The target was the Activator of Hsp90 ATPase homologue 1/2-like C-terminal domain-containing protein from bacteria.

Target sequence: MSLIPTGRVTGEGDRCRLVLTRTFQTPVREVWAAVTEDARLARWIGTFTGDPASGEVTFQMTAEDGAPAQQVEIRECTPPHALRVGIHAGSERWLLDLELAEADGVTTLTFSQPGLDPAAAENVGPGWEYYLDRLVAAETGGEPAAVDFERDYYPAMRDHYQRQASALSPQA

Starting nanobody (VHH), numbered sequentially along the chain: QLQLVESGGGLVQAGGSLRLSCTASGSFKGQGWFRQGPGKEREFVAYIPLILFFPYYADSVKGRFTISRDNAKNTLYLQMNSLKSEDTAVYYCAAKDGGKLKPKVWGKGTRVTVSS

Predicted structure:
Amino acid sequence: MSLIPTGRVTGEGDRCRLVLTRTFQTPVREVWAAVTEDARLARWIGTFTGDPASGEVTFQMTAEDGAPAQQVEIRECTPPHALRVGIHAGSERWLLDLELAEADGVTTLTFSQPGLDPAAAENVGPGWEYYLDRLVAAETGGEPAAVDFERDYYPAMRDHYQRQASALSPQA
Amino acid sequence: QLQLVESGGGLVQAGGSLRLSCTASGSFKGQGWFRQGPGKEREFVAYIPLILFFPYYADSVKGRFTISRDNAKNTLYLQMNSLKSEDTAVYYCAAKDGGKLKPKVWGKGTRVTVSS
Repeated sequence: MSLIPTGRVTGEGDRCRLVLTRTFQTPVREVWAAVTEDARLARWIGTFTGDPASGEVTFQMTAEDGAPAQQVEIRECTPPHALRVGIHAGSERWLLDLELAEADGVTTLTFSQPGLDPAAAENVGPGWEYYLDRLVAAETGGEPAAVDFERDYYPAMRDHYQRQASALSPQA
Repeated sequence: QLQLVESGGGLVQAGGSLRLSCTASGSFKGQGWFRQGPGKEREFVAYIPLILFFPYYADSVKGRFTISRDNAKNTLYLQMNSLKSEDTAVYYCAAKDGGKLKPKVWGKGTRVTVSS
């Protein structure tokens, strides 16, 4: 059974915003720990060193072997609801926003990336689908390592994001 | 067998631009550009992971160089703007072959010469 892409791409001028959500039958503070504590992050995405209270950490993505460590700016950390980070990439800057809300025993995680190049959405969207599913696996007793990018995410989800990005600029 | 083929090098005046390309056969865990200037050790220039595509740059090239990747074409690019004489080097495309801390597969390199 093929996975169904879940993310949405909306326009922001000549850029776009990527938004994905996941839900957990888990208290908000437990999901918050999964996305902020080093040992928990290591299960699904990577590790950091440094003191977040200083406003920056050195982050290394460990699910992608050999990725260099990089500085990540902590733009907001409001436990247990909001984490916003920034990453420089040459002349580009990635802003990554994570929001948690609990209602009726369900925690909803909303991930967003504003200011994304629409041409990049077909690659970046499947990547975040993959990592967020690794987080879900970690929090539900599954195996994050069993989530398979090449089998289930890219190119499998590429057309979904490509179509949404193309729809943002239907004519010149 | 994984192979990397670079192109796009050449002679350019300071302040100019060049675009390097690297086409790969097969798949791997991420790609990057390295360079070796005259009499120098090979140094890191830029790297882009396979999954999230977030690029990393050496401090000496931030703001001037842009790495990008077209997964459909299995091709890595390096757009080099505002070139300086110290950018003169042989530029190498490199790929990681899973589980290793440094690149395992290298291209033959493409020469970039920046004249004053």

All structures described here, and every gain, loss or lack of change in binding, were computed rather than measured.

## Mutant 1

I51→T/G98→R was predicted to improve binding over the starting design and became the reference, the best design so far and the parent of the next mutant. Binder T51 kept the backbone hydrogen bond to target E64 and the packing against Y130, Y131 and F149, gave up contact with G127, and added side-chain hydrogen bonds to E64 and Y131. Binder R98 formed a salt bridge with target E150, where glycine had made no stable contact. Binder Q31 and Y47 also gained hydrogen bonds to E64. Better pairing of polar groups probably helped, although the two mutations were not tested separately.

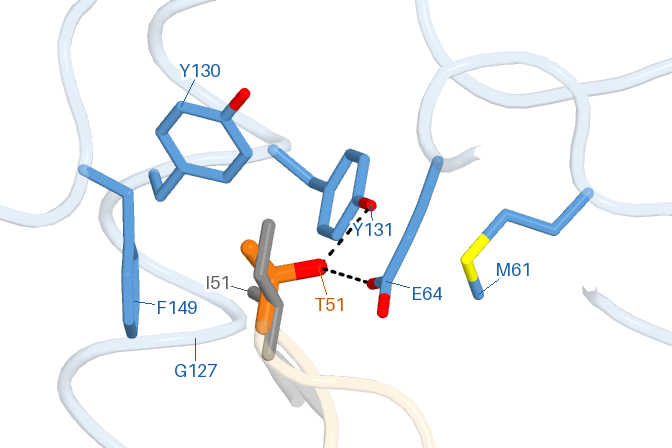
I51→T, with the old side chain in gray, the new one in orange and target residues, including E64, Y130, Y131 and F149, in blue. Only one of the repeated predictions is pictured each time, with dashes for its possible hydrogen bonds; the discussion ignores those that don't recur across predictions.

## Mutant 2

With P55→Q, the modelled interface deteriorated sharply. The proline had only grazed target A89, and glutamine found no lasting partner. The binder shifted, and its Q31 and Y47 lost their hydrogen bonds to target E64. Because proline restricts the backbone, it may have mattered more for the shape of the binding loop than for its own contact.

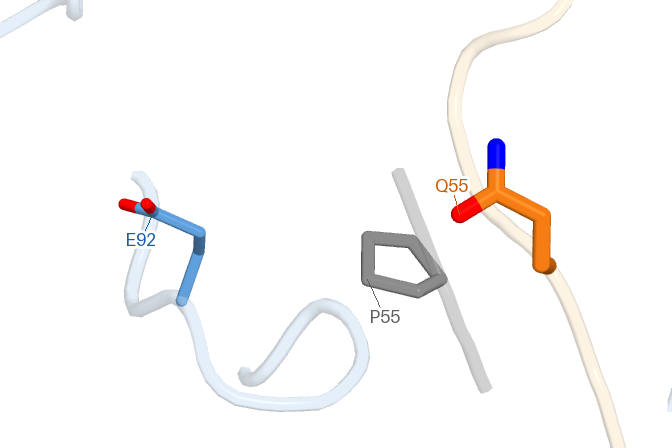
P55→Q, shown with target E92.

## Mutant 3

K29→R/F53→N/F54→I was computed to be unfavorable. Binder R29 turned a marginal contact with target E150 into a salt bridge, and N53 lay against target N123 as the phenylalanine had. However, where F54 had spanned target Q70, I87, A89 and W94, isoleucine reached only W94. This lost packing may have outweighed the new charge pair.

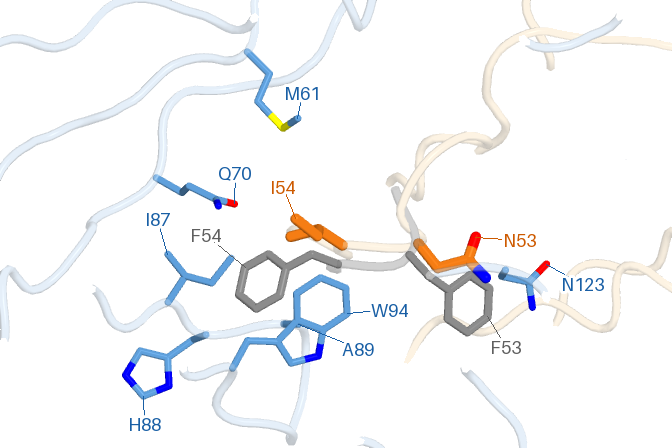
F53→N and F54→I, with target Q70, I87, A89, W94 and N123.

## Mutant 4

The predicted effect of P49→Y/Y56→L was neutral, and the reference was retained. Binder Y49 kept the contact with target M61 and extended to E64 and A67, while L56 held target P68 and Q70 but not A69. The salt bridge from binder K96 to target D65 disappeared, as did the packing of binder L50 against E64. Gains and losses may have cancelled.

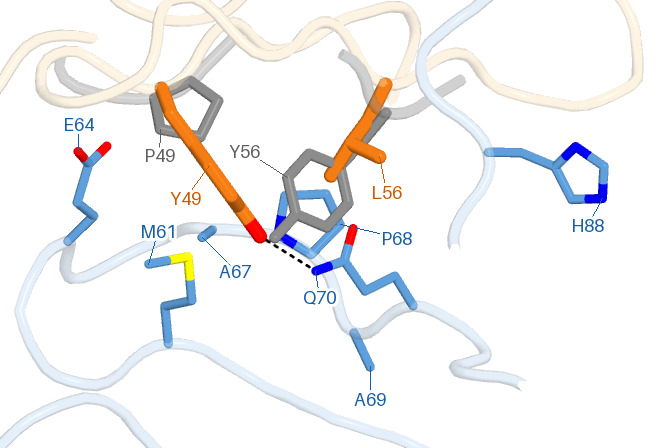
P49→Y and Y56→L, with target M61, E64, A67, P68 and Q70.

## Mutant 5

Y56→F left predicted binding essentially unchanged and was not carried forward. The ring still rested on target P68 and Q70, losing only A69, which suggested that the tyrosine hydroxyl contributed little.

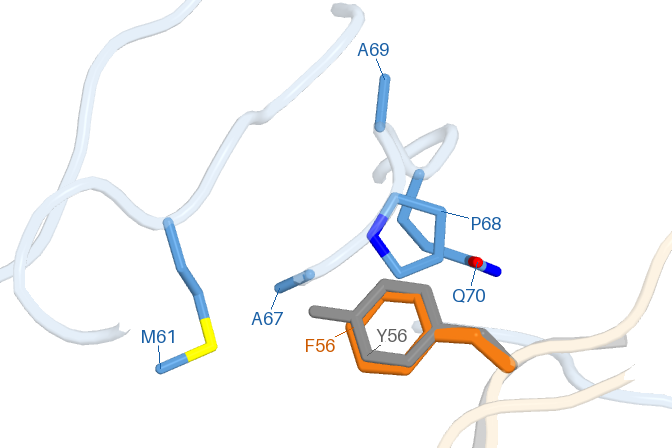
Y56→F beside target P68, A69 and Q70.

## Mutant 6

F54→Q was predicted to weaken binding. Of the target strand residues Q70, I87, A89 and W94 that the phenylalanine had covered, glutamine touched only W94. A new hydrogen bond from binder Y56 to target Q70 did not compensate. This single mutation suggested that the largely nonpolar patch was better served by a broad hydrophobic ring than by a flexible amide.

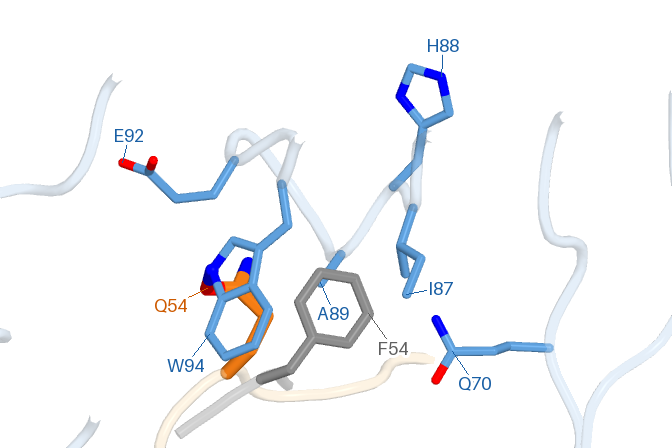
F54→Q, with target Q70, I87, A89 and W94.

## Mutant 7

L52→D/K96→D was predicted to impair binding severely. In the reference, binder L52 sat among target M61, G127, W128 and Y131, and binder K96 paired with target D65. The mutant could not be placed reliably, so its contacts were unknown. Burying a carboxylate in a hydrophobic site and setting another near D65 were both plausible causes.

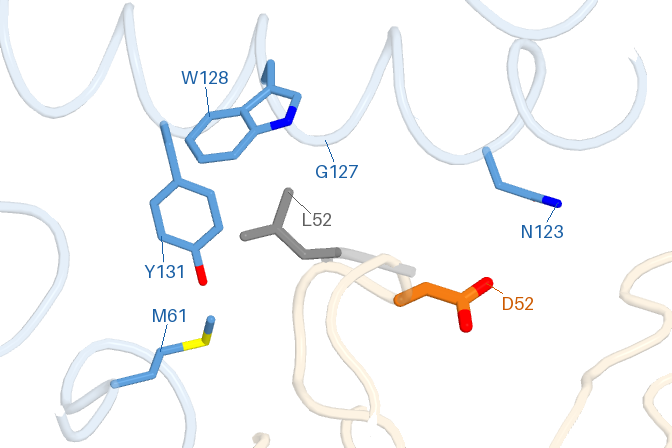
L52→D overlaid on the reference pose, with target M61, G127, W128 and Y131.

## Mutant 8

For F54→I/R98→K, the predicted effect was negative. Binder K98 preserved the packing and salt bridge with target E150, whereas I54 retained target A89 and W94 but lost Q70 and I87. New hydrogen bonds from binder Y56 and N71 to target Q70 and Y154, respectively, were not enough. Removal of the ring was the likelier cause, in line with mutant 6.

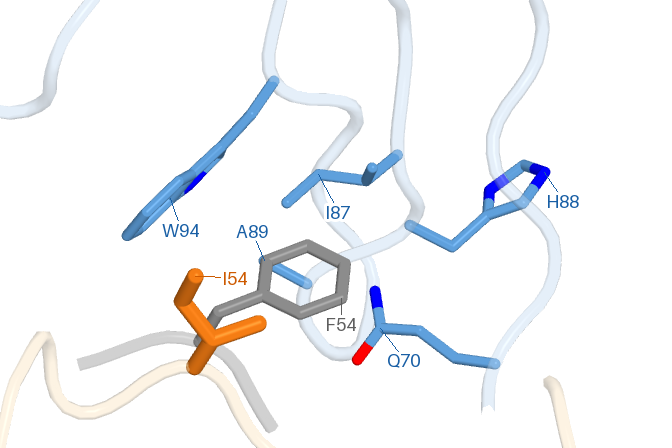
F54→I, with target Q70, I87, H88, A89 and W94.

## Mutant 9

The modelled interface deteriorated with F53→L. The phenylalanine had contacted only target N123, while leucine lay against W94, V124, G127, W128 and Y131 in a shifted pose. Binder S27 gained a hydrogen bond to target E150, but binder Q31 and Y47 lost theirs to target E64. More extensive hydrophobic packing at one position apparently came at the expense of the polar network elsewhere.

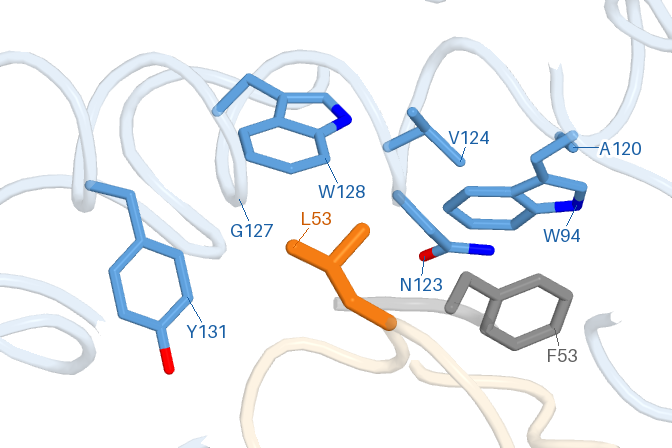
F53→L, with target W94, N123, V124, W128 and Y131.

## Mutant 10

L52→D/Y56→R was computed to be highly unfavorable. No dependable binding pose emerged. The mutations removed the leucine from the site around target M61 and W128, and the aromatic ring from target P68, A69 and Q70. The similar outcome of mutant 7 pointed to the shared aspartate at binder position 52, although that mutation was never examined alone.

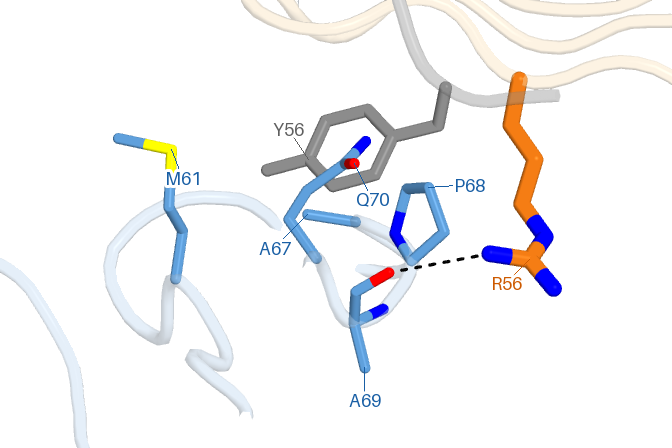
Y56→R, with target A67, P68, A69 and Q70.

## Mutant 11

T51→N/R98→Q was predicted to impair binding. Binder N51 kept the aromatic packing, the hydrogen bond to target Y131 and the backbone bond to target E64, but lacked threonine's side-chain bond to E64. Binder Q98 replaced the salt bridge to target E150 with a hydrogen bond. Either change at these acidic residues could have been responsible.

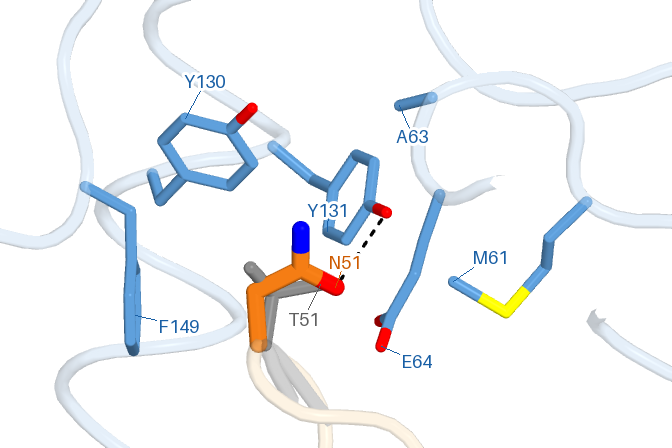
T51→N among target E64, Y130, Y131 and F149.

## Mutant 12

The predicted effect of K29→Y/T51→L/F53→K was negative. Binder Y29 made fuller contact with target E150, and K53 remained against target N123. L51 kept the backbone bond and aromatic packing but had no hydroxyl to offer target E64 and Y131, and binder Q31 and Y47 also lost their bonds to E64. The depleted hydrogen bonding was a reasonable explanation, though the other mutations may have contributed.

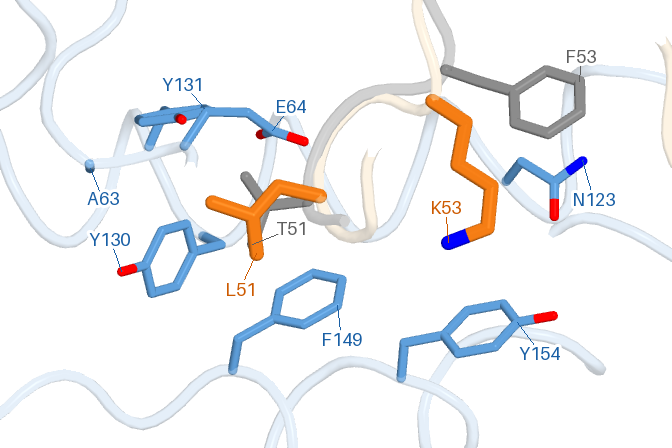
T51→L and F53→K, with target E64, N123, Y130, Y131 and F149.

## Mutant 13

L50→H/T51→S/F54→I was predicted to weaken binding greatly. In the reference, binder L50 and T51 both held target E64, and F54 covered the patch around target W94. The mutant's placement was too uncertain for new contacts to be assigned. Disturbing both regions together may have left the loop without a firm anchor.

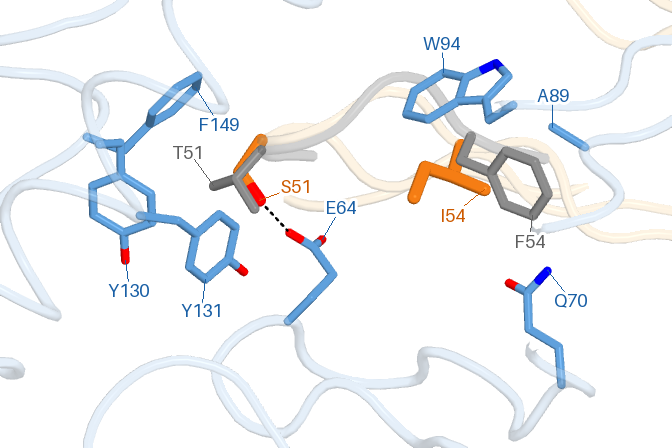
T51→S and F54→I, with target E64, Q70, W94, Y131 and F149.

## Mutant 14

On its own, L50→H was computed to be unfavorable, though less so than mutant 13. Histidine kept the backbone bond to target E64, but its side chain left that residue to contact target F149 and hydrogen-bond with E150. Binder Q31 also lost its bond to E64. The new interactions seemed not to repay those given up.

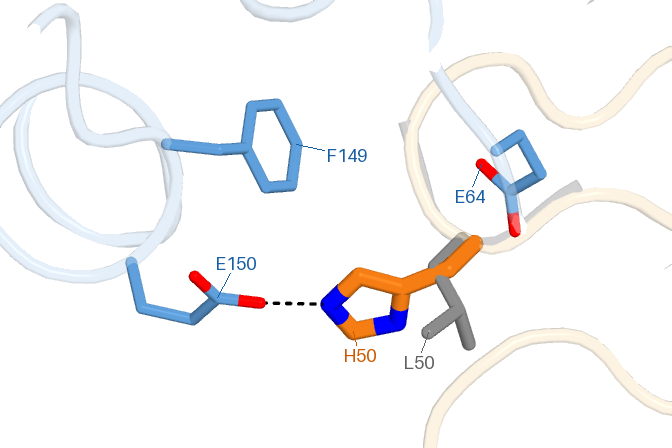
L50→H, with target E64, F149 and E150.

## Mutant 15

F53→D was predicted to strengthen binding, and this mutant became the reference. Aspartate stayed against target N123 and added a hydrogen bond to it, which phenylalanine's side chain could not form. A small acceptor plausibly suited this polar neighbor better than either the ring or the leucine of mutant 9. Unlike that leucine, it left the other contacts in place.

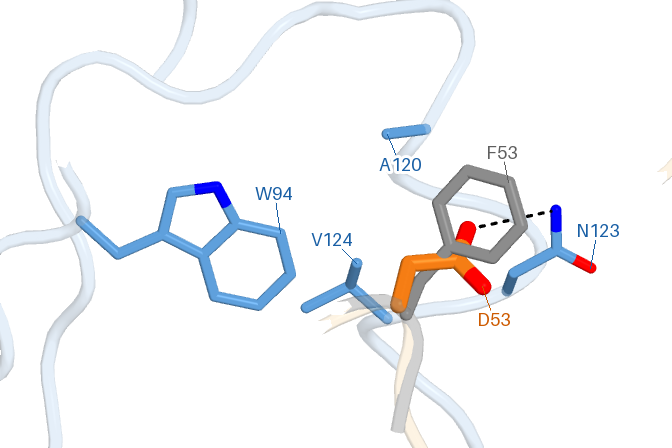
F53→D, with target W94, A120, N123 and V124.

## Mutant 16

Relative to the new reference, the modelled interface deteriorated with T51→V/F54→L/R98→E. Valine, close to threonine in shape, added packing on target E64 and G127 but lost the side-chain hydrogen bonds to E64 and Y131. Binder F54 had contacted target I87, W94, L96 and W128 in this reference, whereas leucine touched I87, A89 and W94. Binder E98 lost the salt bridge to target E150, as expected for like charges. Any of these changes could have contributed.

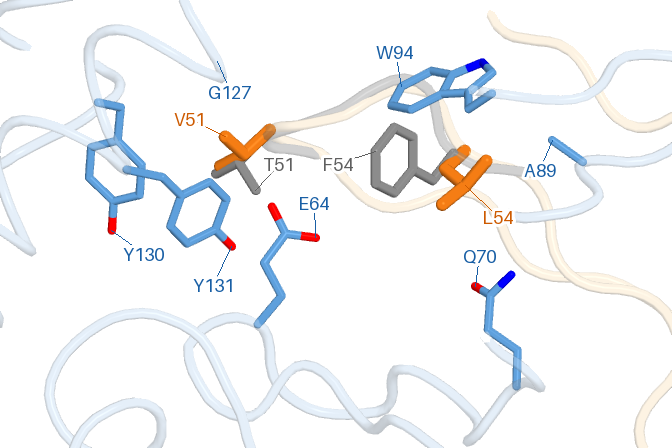
T51→V and F54→L, with target E64, A89, W94, G127 and Y131.

## Mutant 17

The modelled interface improved with P49→S/L50→W/L101→S, and all three mutations were kept. Binder S49 traded proline's contact with target M61 for a hydrogen bond to target E64. W50 retained the backbone bond and packing at E64 while also reaching target F149, whereas histidine had exchanged one packing partner for the other. Binder position 101 had no stable target contact before or after. Elsewhere, binder F54 regained target Q70, and T51 lost its backbone bond to E64. The changes at positions 49 and 50 offered the likeliest explanation, but neither was isolated.

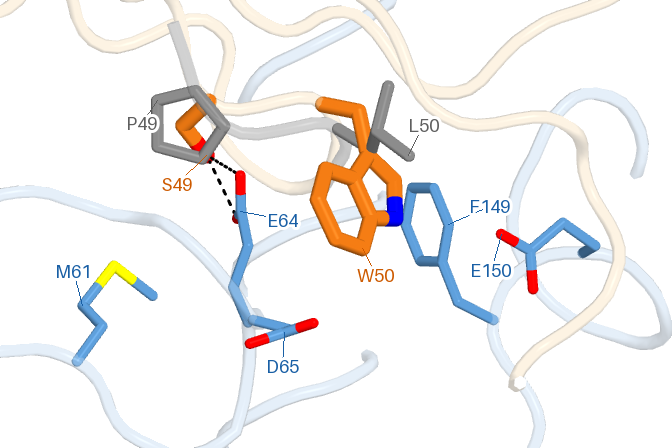
P49→S and L50→W, with target M61, E64, D65, F149 and E150.

## Final design and target preferences

Mutant 17 was the best design overall. It carried P49→S/L50→W/I51→T/F53→D/G98→R/L101→S and was predicted to bind far better than the starting nanobody, with moderate confidence in the modelled interface.

Final sequence: QLQLVESGGGLVQAGGSLRLSCTASGSFKGQGWFRQGPGKEREFVAYISWTLDFPYYADSVKGRFTISRDNAKNTLYLQMNSLKSEDTAVYYCAAKDRGKSKPKVWGKGTRVTVSS

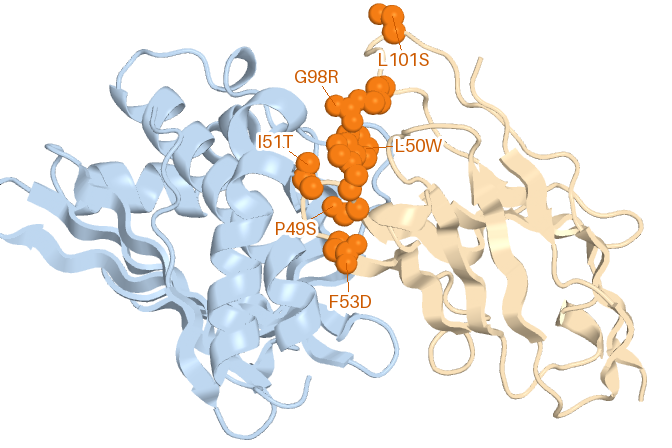
The whole final complex, with the target in pale blue, the binder in pale orange and side chains that differ from the start as orange spheres.

The predictions favored an interface carried mainly by binder residues 47–57, combining hydrogen bonds around target E64 with two hydrophobic anchors. The hydroxyl-bearing Y47, S49 and T51 all bonded to E64, with T51 also bonding to target Y131, and the large W50 spanned E64 and F149. The anchors were L52, among target M61, W94, G127, W128 and Y131, and the aromatic F54, on the strand surface around target I87, A89 and W94. Aspartate was preferred between them, facing target N123, although its hydrogen bond did not persist in the final model. Proline was preferred to glutamine at position 55, and either tyrosine or phenylalanine served at 56.

At the periphery, the predictions were consistent with basic side chains near the target's acidic residues. Binder K96 paired with target D65, while the pairing of R98 with target E150 was less certain, being absent from the final model.

The predictions disfavored designs that put an acid at position 52, removed the ring at 54 or the proline at 55, replaced T51, or placed histidine at 50 or leucine at 53. Of these, the changes at 51 and 52 were seen only in combination with others. Added contacts generally brought no predicted benefit when they came with weaker side-chain hydrogen bonding around target E64.